User: How does this nanobody sit on its target, the flagellar secretion chaperone FliS from Eubacteriales?

Target: MLENPYQQYKQISIMTASPGELTLMLYDGCLKQIGLANKFIDSHEKKNIALQKAQAILTELMSTLDMDYEISYNLFHMYEFIFRLLVHANIKNSKEDLDHASALLSDLRQAWAETVNKHRRGLHNDE

Starting nanobody: QVQLVESGGGLVQAGGSLRLSCAASGYTDGIKLMGWFRQAPGKEREGVAAMFTISGLALYADSVKGRFTISRDKGKNTVYLQMDSLKPEDTATYYCAAISYRMFSSARYQWGQGTQVTVSS

Advisor: Numbering each chain sequentially, CDR2 lies against target helices around Leu26 and Glu60. CDR3 reaches from the target's Pro19 to Tyr69 and Trp112, and framework Phe37 meets target Met15. All structures and binding effects here are computed predictions, not experimental results. Each round is compared with the parent sequence, the best design so far.

User: The first edit is T53D, in CDR2, where Thr53 only grazes target Glu60. What happens?

Advisor: The predicted effect is positive, and Asp53 joins the parent sequence. It also just grazes Glu60, so the contacts don't explain the gain.

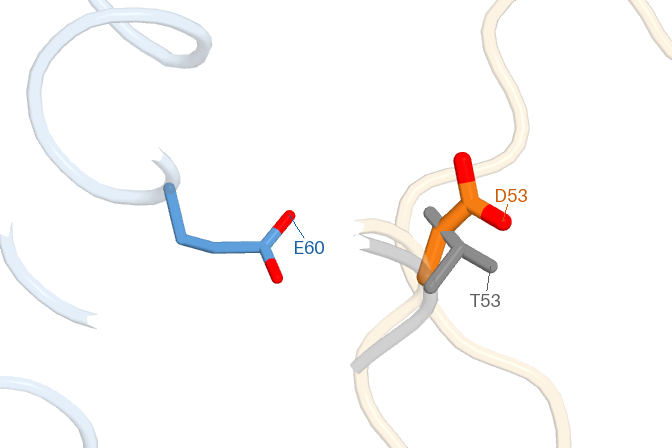
T53D beside target Glu60, with the old side chain gray, the new one orange and target residues blue. In every panel, a dashed line is a polar contact in that particular model; the text goes by what most predictions agree on, which may be fewer bonds.

User: What about S55A? In CDR2, Ser55 touches target Ala56, Ile57 and Glu60, hydrogen-bonding to Glu60 through both backbone and side chain.

Advisor: It is predicted to be severely damaging. Alanine keeps the backbone bond but loses the other, along with the Ala56 contact, and binder Leu57 leaves target Leu26 and Gly29. The hydroxyl probably helps seat the loop.

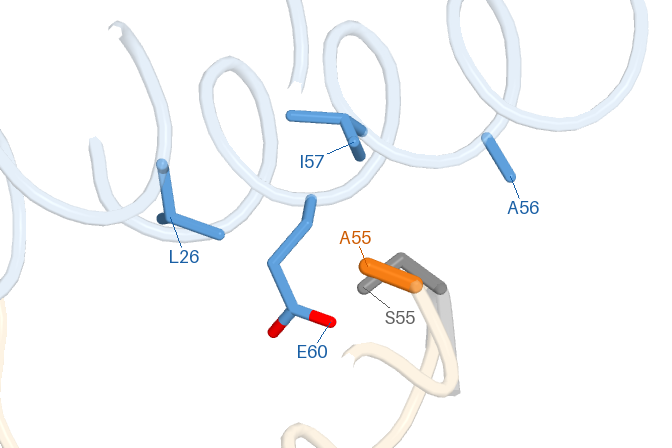
S55A with target Leu26, Ala56, Ile57 and Glu60.

User: And M103Y? In CDR3, Met103 lies against target Thr23, Leu65 and Trp112, with a backbone hydrogen bond to Thr64.

Advisor: This scores far below the parent sequence. Tyrosine retains those interactions and adds contacts, including target Leu75. Perhaps this largely hydrophobic pocket suits a flexible chain better than a rigid, polar-tipped ring.

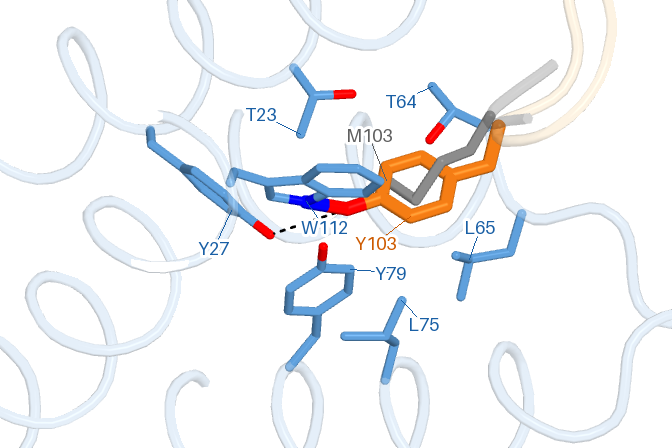
M103Y among target Thr23, Thr64, Leu65, Leu75 and Trp112.

User: Ile54 in CDR2 rests on target Thr59 and Glu60, its backbone hydrogen-bonding to Glu60. How does I54N fare?

Advisor: It is predicted to destabilize the complex greatly. Asparagine holds on to Glu60 but loses Thr59, while binder Met103 loses target Leu65. Isoleucine's nonpolar bulk seems to matter here.

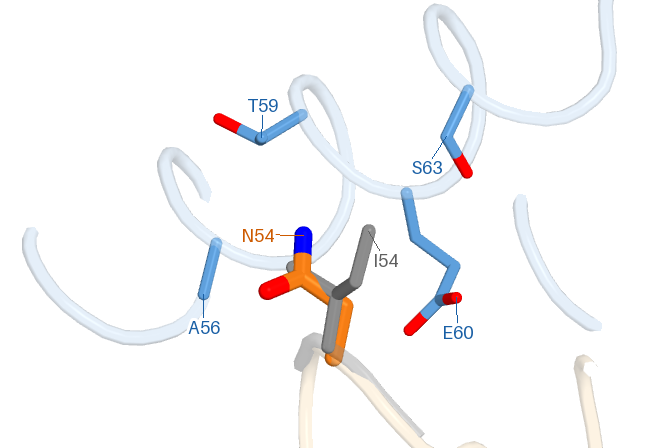
I54N near target Thr59 and Glu60.

User: What of F104L? Phe104 in CDR3 nestles against target Tyr69, Ile71 and Trp112.

Advisor: The edit is predicted to be tolerated, with no clear gain, so Phe104 stays. Leucine loses Ile71 but reaches both aromatic residues, which suggests that a smaller hydrophobic group suffices.

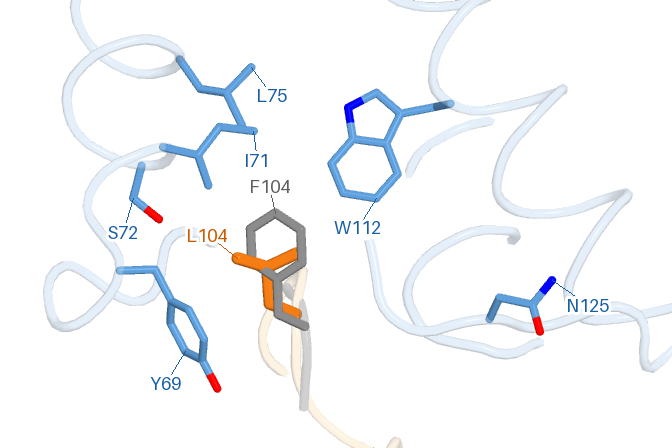
F104L with target Tyr69, Ile71 and Trp112.

User: Next is Y109K in CDR3. Tyr109 touches target Met15 and hydrogen-bonds to the backbone of Ala17.

Advisor: It scores about level with the parent sequence and isn't kept. Lysine bonds to the Met15 backbone instead, so one polar contact may substitute for another.

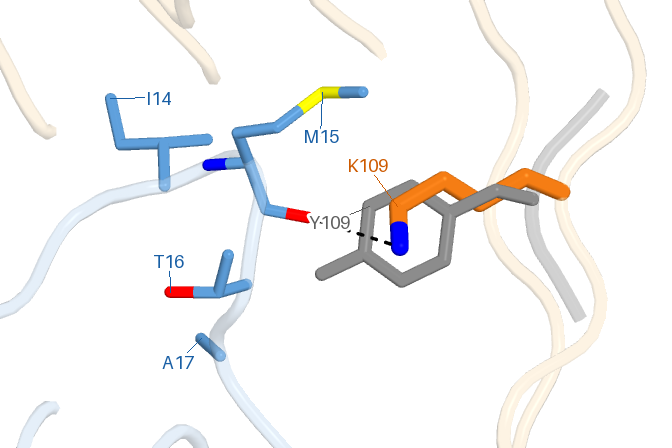
Y109K beside target Met15 and Ala17.

User: Ile99 in CDR3 only brushes target Leu22. What does I99M do?

Advisor: The predicted effect is negative. Methionine makes fuller contact with Leu22, but binder Leu57 loses target Ile57. Giving up a β-branched residue might loosen CDR3, though the contacts don't settle the cause.

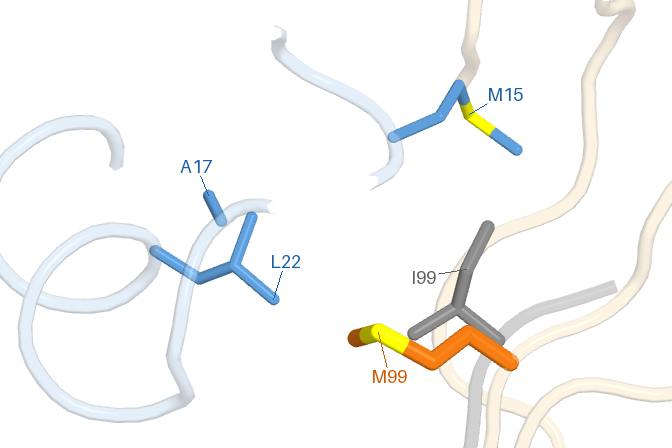
I99M with target Met15, Ala17 and Leu22.

User: How about L57T? In the parent sequence, CDR2's Leu57 covers target Leu26, Gly29 and Ile57.

Advisor: That is predicted to be highly damaging. Threonine merely skims Ile57, and binder Ser55 packs less closely with target Glu60. It is probably too short and polar for this hydrophobic patch.

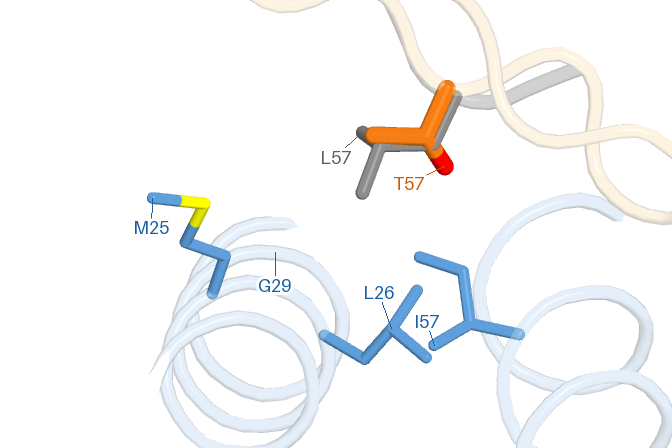
L57T facing target Leu26, Gly29 and Ile57.

User: Back at CDR2's position 53, aspartate has only marginal contact with target Glu60. What about D53E?

Advisor: The predicted effect is neutral, and Asp53 remains. Glutamate is just as peripheral, so the acidic side chain's length appears to matter little.

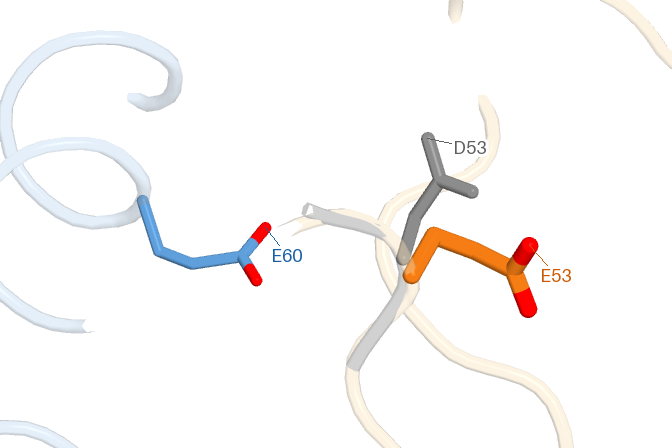
D53E next to target Glu60.

User: Ala107 in CDR3 sits against target Pro19. What comes of A107K?

Advisor: It is predicted to be advantageous and is carried forward alongside Asp53. Lysine keeps Pro19 and hydrogen-bonds to the backbone of target Ile14, Met15 and Ala17. Framework Arg45 and Trp111 also gain contact with Met15, although binder Tyr109 loses its Ala17 bond and CDR2 sheds some packing. The lysine's positive tip likely caps carbonyls exposed at the end of a target helix.

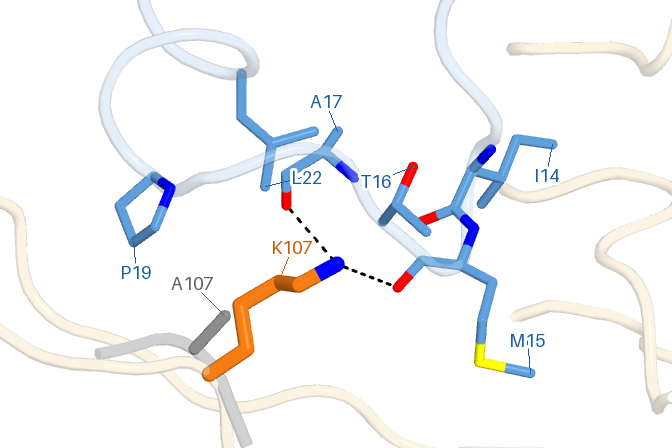
A107K with target Ile14, Met15, Ala17 and Pro19.

User: Then A50Y, in CDR2, where Ala50 is barely within reach of target Ile14?

Advisor: It scores below the new parent sequence. Tyrosine gets no better hold on Ile14. The contacts offer no explanation, though the ring may crowd the nanobody's own side chains.

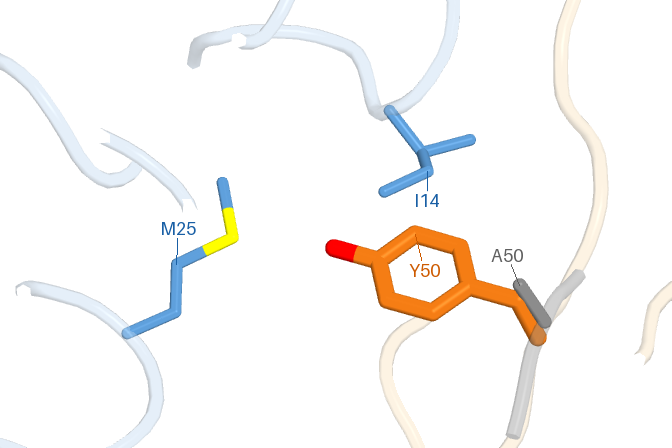
A50Y near target Ile14 and Met25.

User: What about S55M? Ser55 now touches target Ala56 and Ile57 and still hydrogen-bonds to Glu60.

Advisor: The edit is predicted to destabilize the complex. Methionine lies against target Met25, Leu26 and Ile57 and abandons Glu60, which loses binder Phe52 too and forms a salt bridge with binder Lys32. The longer chain seems to push CDR2 out of its seat.

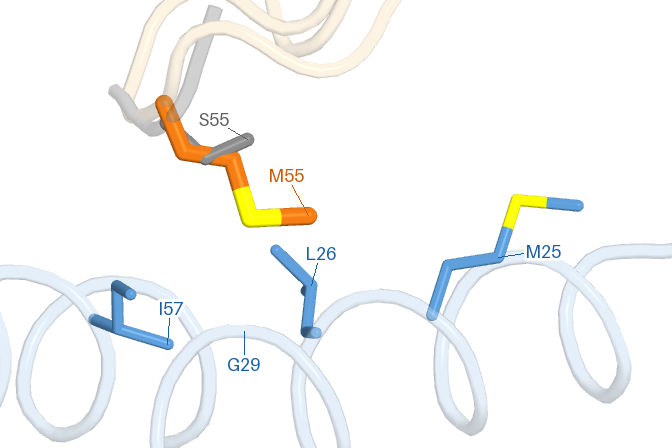
S55M with target Met25, Leu26 and Ile57, the old binder laid onto the new pose.

User: Tyr101 in CDR3 spans target Pro19, Leu22 and Thr64. How does Y101T do?

Advisor: Its predicted effect is strongly negative. Threonine scarcely reaches those residues, binder Lys107 loses Pro19, and binder Lys32 loses its bond to the backbone of target Ser63. The ring probably fills a central space and supports the surrounding contacts.

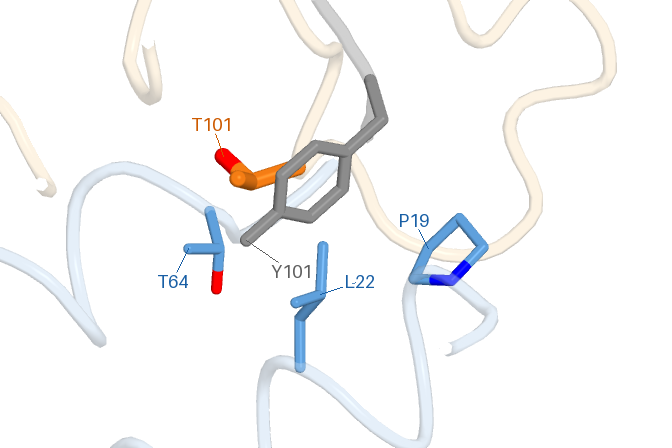
Y101T with target Pro19, Leu22 and Thr64.

User: And L59R? Leu59 in CDR2 contacts target Ile14 and Met25.

Advisor: This one is predicted to be damaging. Arginine keeps only Ile14, while binder Phe37 and Lys107 lose their hold on that residue and binder Trp111 leaves target Met15. A long, charged side chain likely disturbs this greasy cluster.

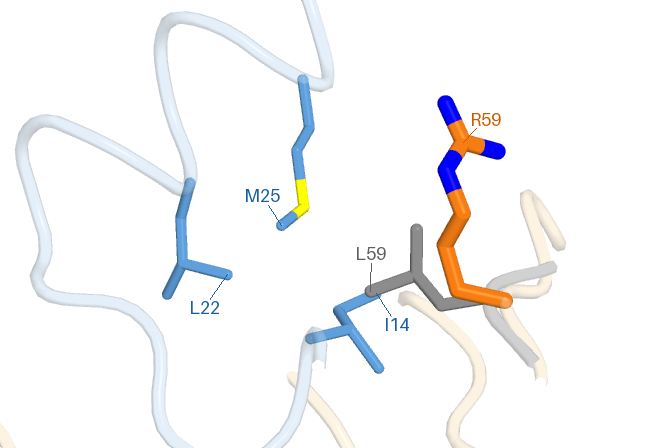
L59R with target Ile14, Leu22 and Met25.

User: What happens with S55T, given Ser55's contacts with target Ala56, Ile57 and Glu60?

Advisor: It scores below the parent sequence. Threonine preserves the hydrogen bonds to Glu60, but binder Leu57 loses target Leu26. A hydroxyl alone is apparently not enough, and even an extra methyl may crowd the site.

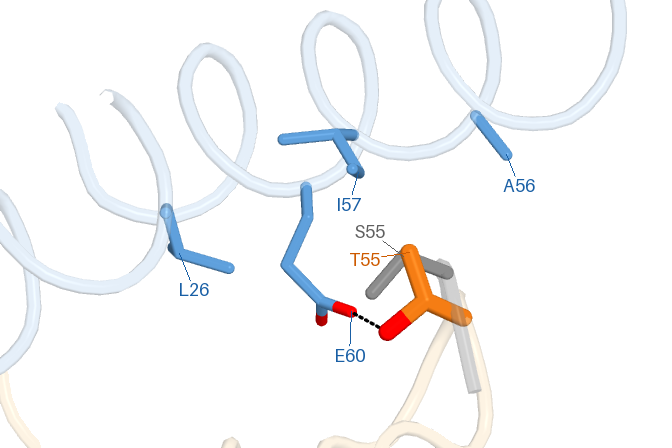
S55T with target Leu26, Ala56, Ile57 and Glu60.

User: And S55N, at that same serine between target Ala56, Ile57 and Glu60?

Advisor: Here the predicted effect is sharply negative. Asparagine only brushes target Gly29 and Ile57, with no bonds to Glu60. As with methionine, binder Lys32 pairs with Glu60 and Phe52 leaves it, and binder Ile54 also loses target Thr59. Together, the edits here suggest a need for both serine's small size and its hydroxyl.

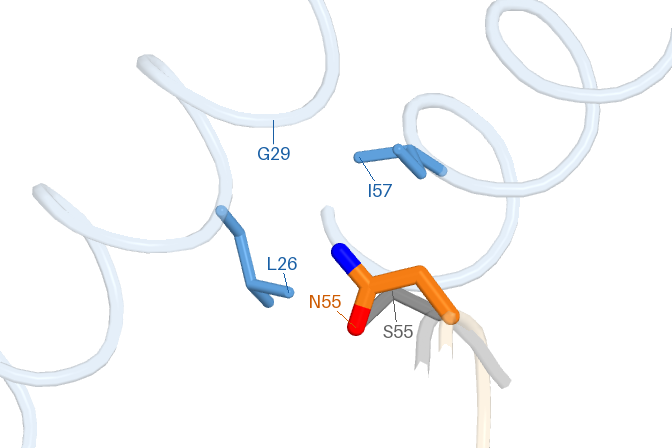
S55N with target Leu26, Gly29 and Ile57, the old binder laid onto the new pose.

User: What about K107Q in CDR3? Lys107 touches target Pro19 and bonds to the backbone of Ile14, Met15 and Ala17.

Advisor: It is predicted to destabilize the complex. Glutamine retains only the Ala17 bond, and binder Tyr109 no longer packs against Met15. A shorter, neutral amide probably cannot gather the carbonyls as lysine does.

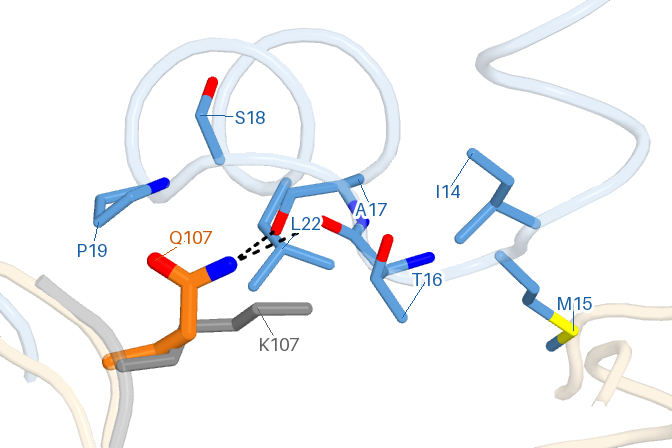
K107Q with target Ile14, Met15, Ala17 and Pro19.

User: Which design comes out best overall?

Advisor: The one carrying T53D and A107K, which scores above the start and has a confidently predicted interface.

Final nanobody: QVQLVESGGGLVQAGGSLRLSCAASGYTDGIKLMGWFRQAPGKEREGVAAMFDISGLALYADSVKGRFTISRDKGKNTVYLQMDSLKPEDTATYYCAAISYRMFSSKRYQWGQGTQVTVSS

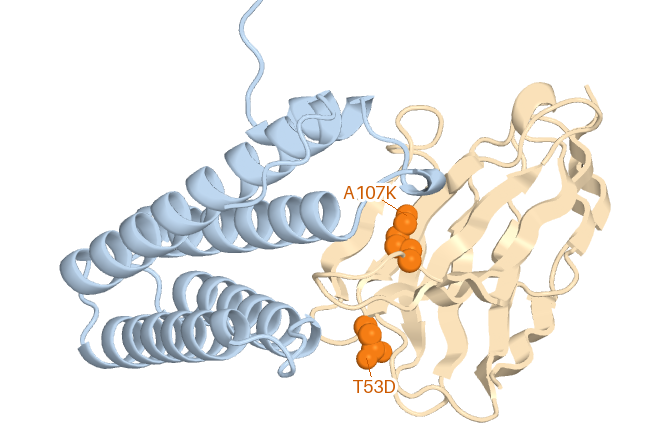
The whole final complex, with the target pale blue, the binder pale orange and the side chains that differ from the start as orange spheres.

User: So what does this target want from a binder?

Advisor: In CDR2, the predictions favor a small hydroxyl, Ser55, bonding to target Glu60. Around it they favor hydrophobic side chains: Ile54 against target Thr59, Leu57 against Leu26, and Leu59 against Ile14 and Met25. An acidic residue at binder position 53 also helps, for unclear reasons.

In CDR3, they favor Tyr101's large ring over target Pro19, Leu22 and Thr64, flexible Met103 beside Leu65 and Trp112, and positively charged Lys107 at the backbone from Ile14 to Ala17. There is more freedom at binder position 104, which accepts leucine, and at 109, which accepts lysine.

They disfavor replacing Ser55, shrinking Tyr101, neutralizing Lys107, or putting polar residues at binder positions 54, 57 and 59. Tyrosine at 50 or 103 and methionine at 99 also score below the parent sequence, so extra bulk or extra contacts do not ensure stronger predicted binding.